# Design review: a 63-residue minibinder against a transcriptional regulator

The target is a helix-turn-helix transcriptional regulator from *Vagococcus fluvialis*, possibly one domain of it.

Target sequence: MNAQQRLLLIFMRLMSGKKVNKYELMEKFDKKESTVQRDIAKIESLLEDEVYGMVPKDKMRIERDGKGNYQLLKENGHLLNNELTDMEILMVLKILVSTRIMIQSEMKNITSKLIGLSNNQGRLKKAIANELLHYKEISDEALIDKVTLISDAIVNNQLVEFEYTKNNETKTFQRIPSSIYFSDLYFFMISASETAQDDREFEMLNKFRINNMKNLRVLSSNHKTKYIDKFEAGILRNQTNPE

Starting binder sequence: MIALVNALDDEKFKKVLFALQRKSNSYISNNGNSSSKEVYDYLEDKAEKSIEEYAEKQAEDDE

Predicted structure:
């Protein structure tokens, strides 16, 4: 394959917004690493040529990720409109970490994945480093598994059982969950009781902080014993459970 | 054919690349939810047409 045809093929891959891997190019074109590096450098030189270049806002550069990937970016971020910007990712990271709702292993995993969406991972790592270094969770139990179990129970109209503590009293509840919502930095499960409700009594509680649930399990029977009342998340969003 | 790019001189090759750069920017701007594959397929079609155009110009210049 001639050098011009090779450069054209690499150029079109980059212009499509795709990450292009150095070792894949070496194999595809049967070329040494130094040849692929020179190809990328030649494309960078063409992109910087003022005679043939774009207006400043459309000017493009090649970003390297330290894993052998090349990606073409505009000054304001990704080429494709459907990708998150670094600022959007940083805002999500700061909001998520500030909640402290996940155990350290869950938080490390999801923040690593979010940083992985960035074209400038080093900058994002630096921007969130202090918050991650000093991260302390509010619960010692995995949140994602509990949210997943409740979410599945909502879809399958299943009864869940859990222990819940409020005001130093612990009771076992059985509920058919109707919704999950986020308010006041916590995830809540909303449910209807199978009995008449009094919102001021502990036994009649319909709003539960998911982090405070213990021994959460789905009861295996598929019972249709009563109508399920569904609440709008917005109506219940101003209600708080005492820690 | 993409292989015809090998027949272009350096100046015409650069013009093909810059035309693709402009076409990529325009396509992405006008088609906000485009995938990488859709952009690549568009560029491949435009590359073939641009290469044929400049190959004709080069044949005329060589006379």
């Amino acid at each position: 394959m001639n050098a011009q045809q090779r450069l054209l093929l690499i150029f079109m891959r980059l212009m499509s917004g795709k990450k292009v891997n150095k070792y894949e190019l070496m194999e595809k074109f049967d070329k040494k690493e130094s040849t692929v590096q020179r190809d990328i450098a030649k494309i960078e030189s063409l992109l910087e040529d003022e005679v043939y270049g774009m207006v400043p806002k459309d000017k493009m550069r090649i970003e390297r990720d330290g894993k052998g990937n090349y990606q073409l970016l505009k000054e304001n971020g990704h080429l494709l409109n459907n990708e998150l910007t670094d600022m959007e990712i940083l805002m999500v990271l700061k909001i998520l970490v500030s909640t402290r709702i996940m155990i350290q292993s869950e938080m490390k995993n999801i923040t690593s994945k979010l940083i992985g969406l960035s074209n400038n991972q080093g900058r994002l790592k630096k921007a969130i480093a202090n918050e991650l270094l000093h991260y302390k969770e509010i619960s010692d139990e995995a949140l994602i598994d509990k949210v997943t179990l409740i979410s599945d129970a909502i879809v399958n109209n299943q009864l869940v059982e859990f222990e819940y503590t409020k005001n130093n009293e612990t009771k076992t509840f059985q509920r058919i969950p109707s919704s999950i919502y986020f308010s006041d930095l916590y995830f809540f499960m909303i449910s209807a009781s199978e009995t008449a409700q009094d919102d001021r009594e502990f036994e009649m509680l319909n709003k539960f902080r998911i982090n405070n649930m213990k021994n959460l399990r789905v009861l295996s029977s598929n019972h249709k014993t009563k109508y399920i009342d569904k609440f709008e998340a917005g109506i219940l969003r101003n209600q708080t459970n005492p820690e | 054919m993409i292989a015809l790019v090998n027949a272009l001189d350096d100046e015409k090759f650069k013009k093909v690349l810059f035309a693709l750069q402009r076409k990529s920017n325009s396509y992405i701007s006008n088609n906000g939810n485009s995938s990488s594959k859709e952009v690549y397929d568009y560029l491949e079609d435009k590359a073939e047409k641009s290469i044929e155009e400049y190959a004709e110009k080069q044949a005329e210049d060589d006379e």

Every structure and outcome below is computed by a structure prediction model, and none has been confirmed by experiment.

## Variant 1: positions 6, 34 and 58

This variant combines N to S at position 6, S to P at position 34 and Q to R at position 58. It is a poorer predicted binder than the starting design, which remains the best design so far. On the binder's first helix, N6 packs on target N2 and hydrogen-bonds to target Q5, both to its side chain and to its backbone. S6 keeps only faint contact with target N2 and Q4, probably because serine is shorter and lacks the amide group. P34, in the loop before helix 3, touches the target as lightly as S34 did, and position 58 has no steady contact either way. Binder S24 also loses its hydrogen bond to the backbone of target M15.

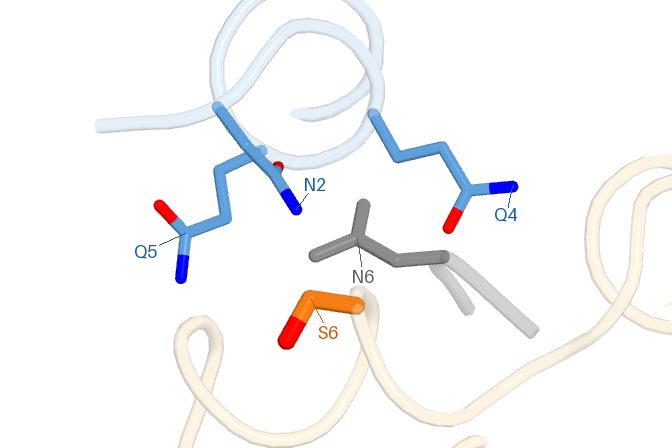
N to S at position 6 of the binder, with the old side chain gray, the new one orange and target residues N2, Q4 and Q5 blue. The close-ups each come from a single predicted structure, whose polar contacts are dashed; only those that persist from model to model count as bonds in the text.

## Variant 2: positions 3, 9 and 17

The replacements are A to I at position 3, D to N at position 9 and L to D at position 17. Together they are predicted to be severely damaging, so the starting design is kept. The model finds no reliable placement for this variant, which leaves its new contacts unknown. Before the change, binder L17 on helix 2 packs on target L8 and F11, while A3 and D9 have only slight contact with target Q5 and Q4. Aspartate puts a negative charge where a greasy side chain had been resting on greasy neighbors, a likely contributor, though the other two edits are not ruled out.

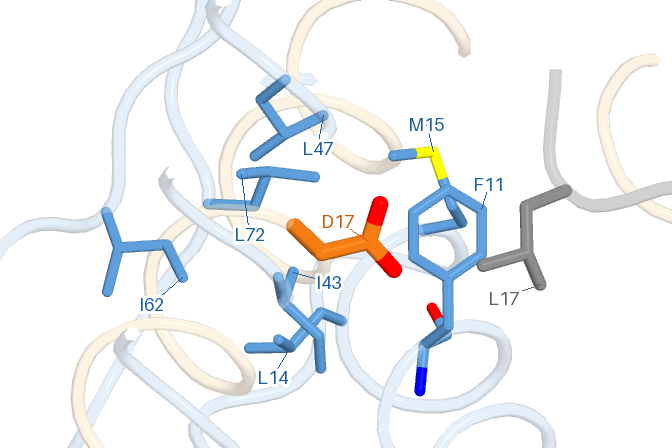
L to D at position 17, laid onto the earlier design's pose, near target residues F11, L14, M15, I43, L47, I62 and L72.

## Variant 3: positions 18, 33 and 44

Here F becomes Y at position 18, N becomes R at position 33 and E becomes R at position 44. The variant falls far behind the best design so far in the prediction, and none of its edits is carried forward. F18, on helix 2, packs on target L46 and Y52. N33 in the loop and E44 on helix 3 only graze target N82 and M12. No trustworthy pose emerges for the new side chains, and the earlier contacts do not explain so large a drop. Tyrosine is close to phenylalanine in size and shape, so blaming position 18 alone would be a guess.

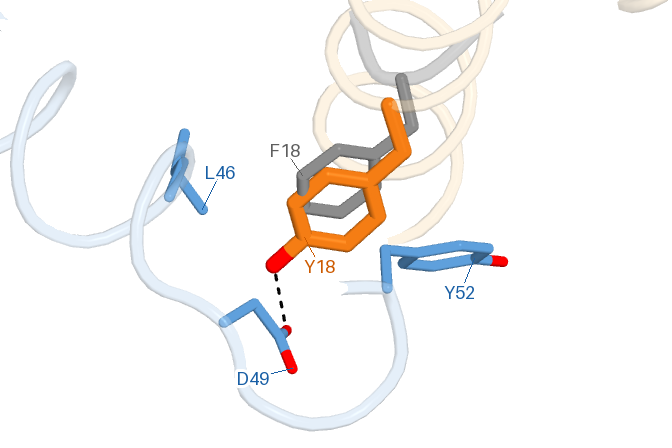
F to Y at position 18, beside target residues L46, D49 and Y52.

## Variant 4: positions 21, 24 and 43

Three positions facing the same patch change together: Q to I at position 21, S to Q at position 24 and L to Y at position 43. The result is expected to be a much weaker binder, and the starting design stays in place. Q21 packs on target M15, M54 and M60; S24 packs on target M15 and its side chain hydrogen-bonds to that residue's backbone; L43, on helix 3, packs on target M12 and M15. The new arrangement is not predicted with confidence. Glutamine and tyrosine are both larger than the residues they replace, so crowding around target M15 is a plausible cause, but the variant cannot separate the three edits.

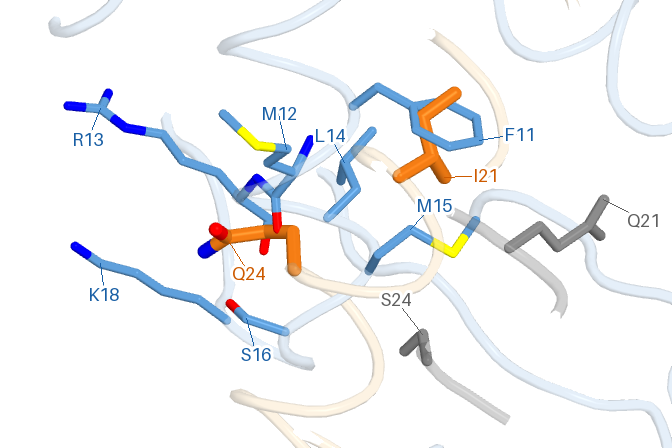
Q to I at position 21 and S to Q at position 24, laid onto the earlier design's pose, near target residues F11 to S16 and K18.

## Variant 5: positions 6, 25 and 28

This variant carries N to H at position 6, N to Q at position 25 and I to Y at position 28. It underperforms the best design so far in silico by a wide margin and is set aside. Some new contacts look attractive: the Q25 side chain hydrogen-bonds to the backbone of target D58 and packs on M60, and Y28 reaches the backbone of target M15, S16 and G17. Yet the whole binder shifts. H6 loses the hydrogen bonds N6 made to target Q5, and binder L43 no longer packs on target M12. The likely lesson is that local gains do not make up for a disturbed overall fit.

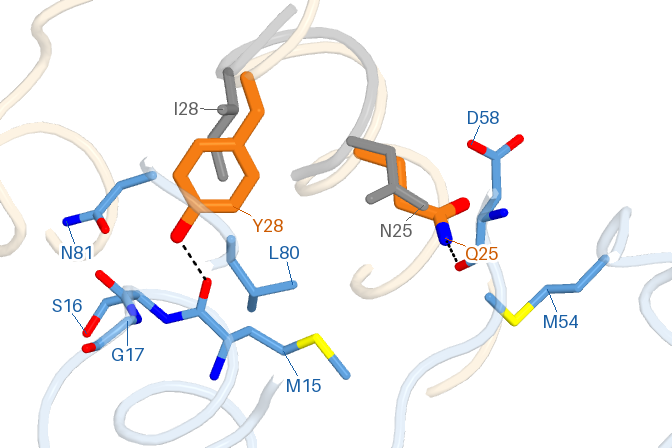
N to Q at position 25 and I to Y at position 28, near target residues M15, S16, G17, M54, D58, L80 and N81.

## Variant 6: positions 6, 8 and 25

Now the replacements are N to W at position 6, L to M at position 8 and N to K at position 25. They are predicted to be strongly damaging in combination, and the starting design again goes forward. N6 supplies hydrogen bonds to target Q5, and L8, in the loop after helix 1, hydrogen-bonds to target Q4 through its backbone. N25 makes only light contact around target M54, D58, M60 and K74. The model gives no dependable pose for the variant. Tryptophan is far bulkier than asparagine and lacks its amide, so it probably cannot replace N6's contacts; the shares of the other two edits stay unclear.

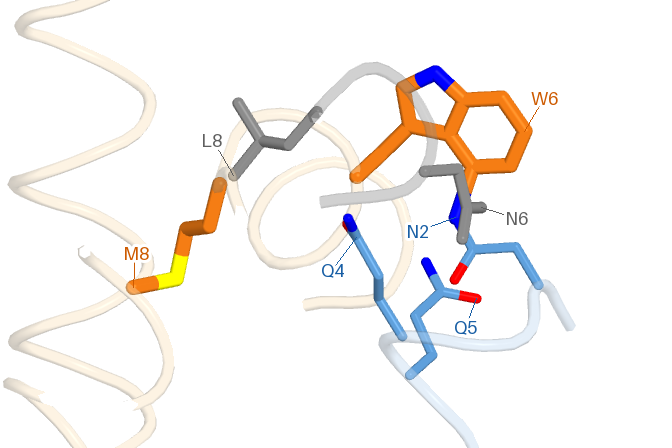
N to W at position 6 and L to M at position 8, near target residues N2, Q4 and Q5.

## Variant 7: positions 2, 32 and 34

The edits are I to L at position 2, G to P at position 32 and S to A at position 34. This variant outperforms the starting design in silico and becomes the best design so far, with all three edits carried forward. L2 still packs on target L8 but gives up I2's packing on Q5. P32 touches target N81 and N82 as lightly as G32 did, while A34 gains a backbone hydrogen bond to target N82. Elsewhere, binder N25 now hydrogen-bonds to target K74, and N6 loses one of its hydrogen bonds to Q5. Proline is stiffer than glycine, so a steadier loop may help, but the gain belongs to the trio.

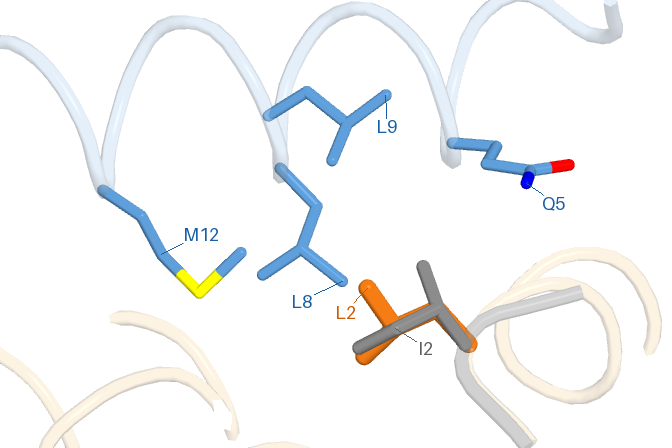
I to L at position 2, near target residues Q5, L8, L9 and M12.

## Variant 8: positions 8, 17 and 18

Built on the new best, this variant has L to M at position 8, L to R at position 17 and F to M at position 18. It comes out far behind in the prediction, and the best design so far is unchanged. L8 holds target Q4 through its backbone, L17 packs on target L8 and F11, and F18 now packs on target Y52 alone. No confident placement is available for the replacements. Arginine brings a positive charge to the greasy spot filled by L17, which probably costs binding in the model. The effects of the two methionines cannot be told apart from it.

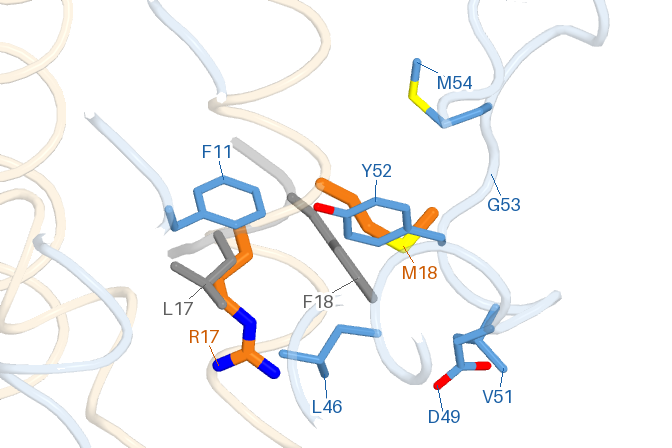
L to R at position 17 and F to M at position 18, laid onto the earlier design's pose, near target residues F11, L46, D49, V51, Y52, G53 and M54.

## Variant 9: positions 18, 28 and 40

F becomes W at position 18, I becomes L at position 28 and Y becomes E at position 40. The set is predicted to be tolerated, roughly level with the best design so far, but it is not carried forward. W18 packs on target L46, D49 and V51 and its side chain hydrogen-bonds to the backbone of L46, a broader hold than F18 had. L28 keeps target L80 but loses L79. On helix 3, E40 gives up Y40's packing on target M12, R13 and S16 for a salt bridge with target K18, a sensible pairing of opposite charges. Gains and losses seem to offset each other.

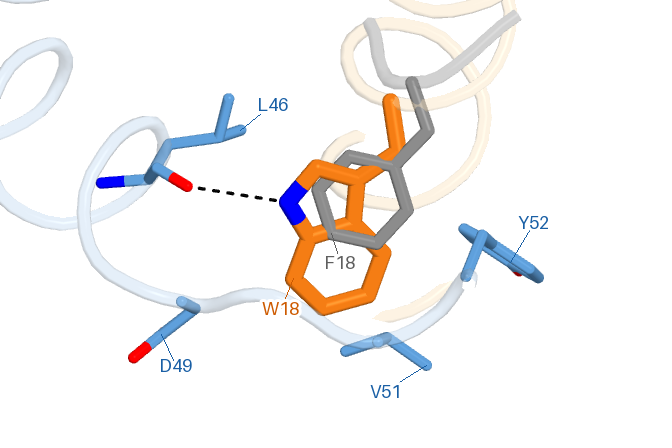
F to W at position 18, near target residues L46, D49, V51 and Y52.

## Variant 10: positions 18, 22 and 23

This variant joins F to K at position 18, R to Y at position 22 and K to R at position 23. It is a better predicted binder than the best design so far and takes its place, carrying all three edits forward. The K18 side chain hydrogen-bonds to the backbone of target L46 and D49 and packs on L46, D49 and V51, where F18 packed only on Y52. Y22 packs on target G53 and M54, which R22 barely reached. Position 23 has no steady contact before or after. Lysine's positive charge probably suits the neighborhood of acidic D49, although Y22 may contribute as much.

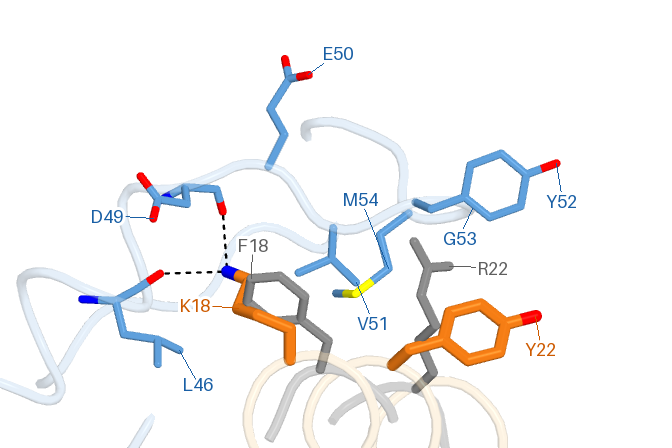
F to K at position 18 and R to Y at position 22, near target residues L46, D49, E50, V51, Y52, G53 and M54.

## Variant 11: positions 5, 35 and 51

The changes are V to A at position 5, S to T at position 35 and I to N at position 51. Against the best design so far, this variant is expected to be a much weaker binder, and it is dropped. V5, on helix 1, packs on target Q4 and Q5. S35 lightly meets target L80 and E83, and I51, far along helix 3, has slight contact with target L8. The variant's own pose is too uncertain to read. Alanine is smaller than valine and probably covers less of the target, but that alone may not account for so large a loss.

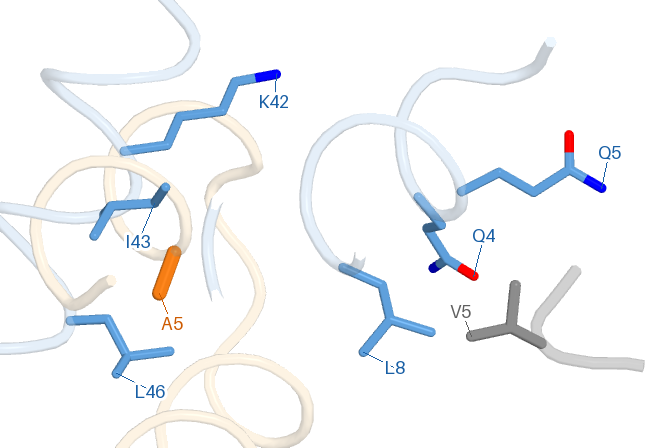
V to A at position 5, laid onto the earlier design's pose, near target residues Q4, Q5, L8, K42, I43 and L46.

## Variant 12: positions 9, 14 and 40

This time the replacements are D to T at position 9, K to Y at position 14 and Y to W at position 40. The variant comes out behind in the prediction, a plain loss rather than a collapse, and the best design so far stands. K14 packs on target L46 and forms a salt bridge with D49; Y14 still packs there but has only a hydrogen bond to D49, having no positive charge to offer. W40 keeps target M12 and R13 but loses S16. Binder Y22 also lets go of target G53 and M54. T9 touches Q4 as faintly as D9 did.

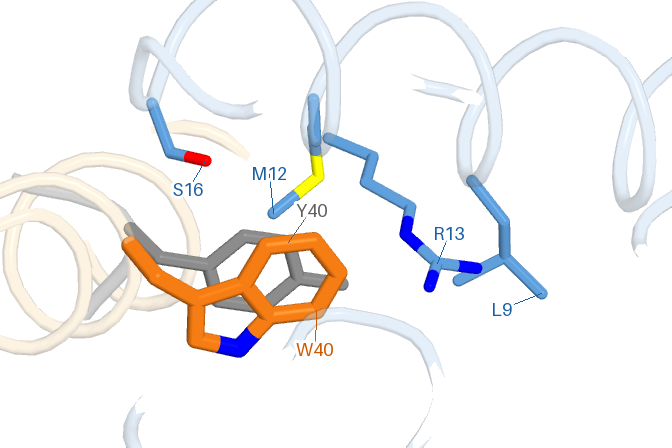
Y to W at position 40, near target residues L9, M12, R13 and S16.

## Variant 13: positions 9, 20 and 22

The trio is D to G at position 9, L to P at position 20 and Y to F at position 22. It is predicted to be highly damaging, and nothing from it is kept. L20 sits within helix 2 and packs on target F11, while Y22 packs on target G53 and M54. D9 barely meets target Q4. The model cannot place the variant with confidence. Proline commonly disrupts a helix, so L20P is the natural suspect; losing tyrosine's hydroxyl at position 22 is a much smaller change, though its effect is not isolated.

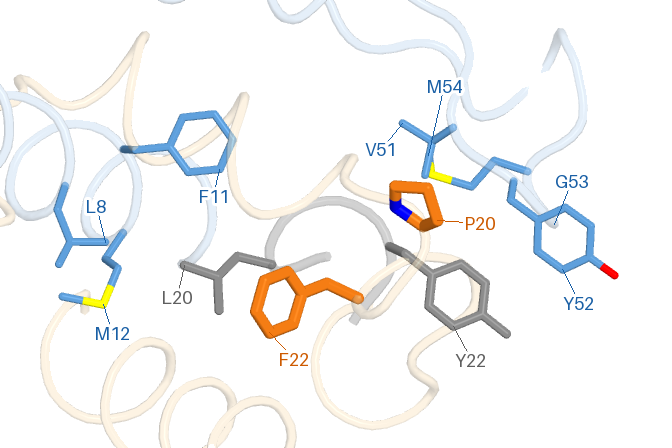
L to P at position 20 and Y to F at position 22, laid onto the earlier design's pose, near target residues L8, F11, M12, V51, Y52, G53 and M54.

## Variant 14: positions 32, 44 and 51

P goes to A at position 32, E to S at position 44 and I to N at position 51. This variant underperforms heavily in silico, leaving the best design so far as it was. All three original residues have only marginal contact with the target: P32 with N82, E44 with M12 and I51 with L8. With no reliable pose for the replacements, the contacts do not explain the size of the drop. I51N also appears in the earlier variant with V5A, which makes it suspect, but it has never been tried alone.

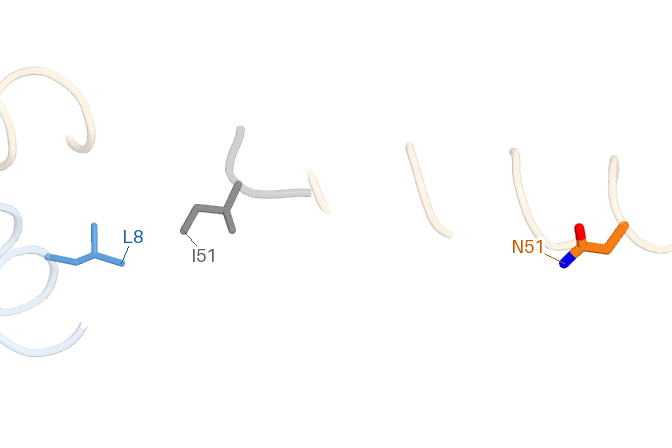
I to N at position 51, laid onto the earlier design's pose, near target residue L8.

## Variant 15: positions 17, 25 and 34

The replacements are L to K at position 17, N to Y at position 25 and A to H at position 34. The combination is a far poorer predicted binder, and the best design so far is retained. L17 packs on target L8, F11 and L46; N25 packs on target M54 and D58 and hydrogen-bonds to D58 and K74; A34 makes a backbone hydrogen bond to target N82. None of these can be traced confidently in the variant. Placing lysine's charge among the greasy partners of L17 is a likely problem, but the other edits also disturb positions in use.

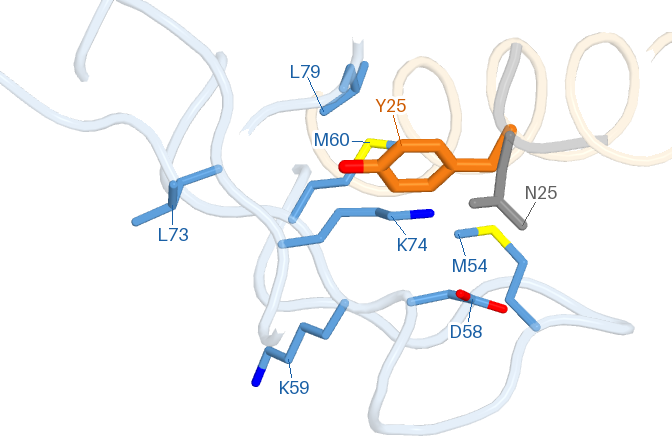
N to Y at position 25, laid onto the earlier design's pose, near target residues M54, D58, K59, M60, L73, K74 and L79.

## The overall best design

The best design overall is the one from variant 10, carrying I2L, G32P, S34A, F18K, R22Y and K23R. It is predicted to be a stronger binder than the starting design, with a confidently modelled interface.

Final binder sequence: MLALVNALDDEKFKKVLKALQYRSNSYISNNPNASSKEVYDYLEDKAEKSIEEYAEKQAEDDE

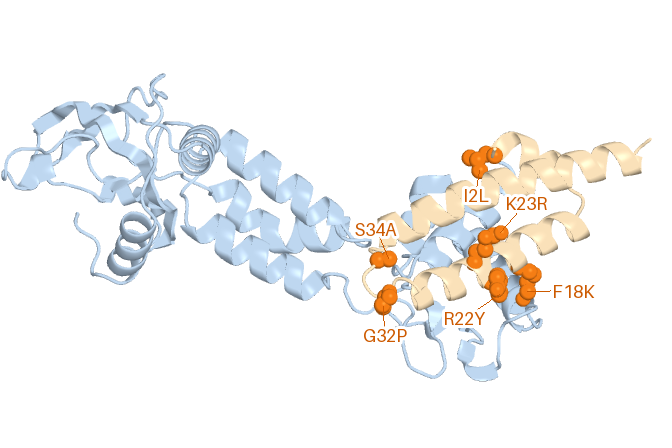
The whole final complex, with the target pale blue, the binder pale orange and the side chains that differ from the start shown as orange spheres.

## What this target wants from a binder

The predictions favor a binder whose helix 2 lies on the target's greasy surface. Position 17 calls for an uncharged, greasy side chain against target L8, F11 and L46: aspartate, arginine and lysine all appear in heavily losing variants, though always in company. Leucine at 20 and 43, and isoleucine or leucine at 28, fit the same pattern, and proline within the helix is best avoided.

Near target D49, positive charge looks useful. Lysine at 14 forms a salt bridge, and lysine at 18 belongs to a winning set; tryptophan at 18 was tolerated in its set, while tyrosine and methionine came with large losses. Tyrosine at 22 adds packing on target G53 and M54.

Small polar residues matter at the edges. Asparagine at 6 serves target Q4 and Q5 better than serine, histidine or tryptophan appear to, and asparagine at 25 reaches target D58 and K74. Serine at 24 holds the backbone of target M15. In the loop, proline at 32 with alanine at 34 is the favored pairing. At 40, tyrosine packs well, and glutamate may be an alternative through target K18.

Because edits always came in threes, these are leanings rather than isolated effects. The safest next step the predictions favor is to keep these contacts and test changes singly.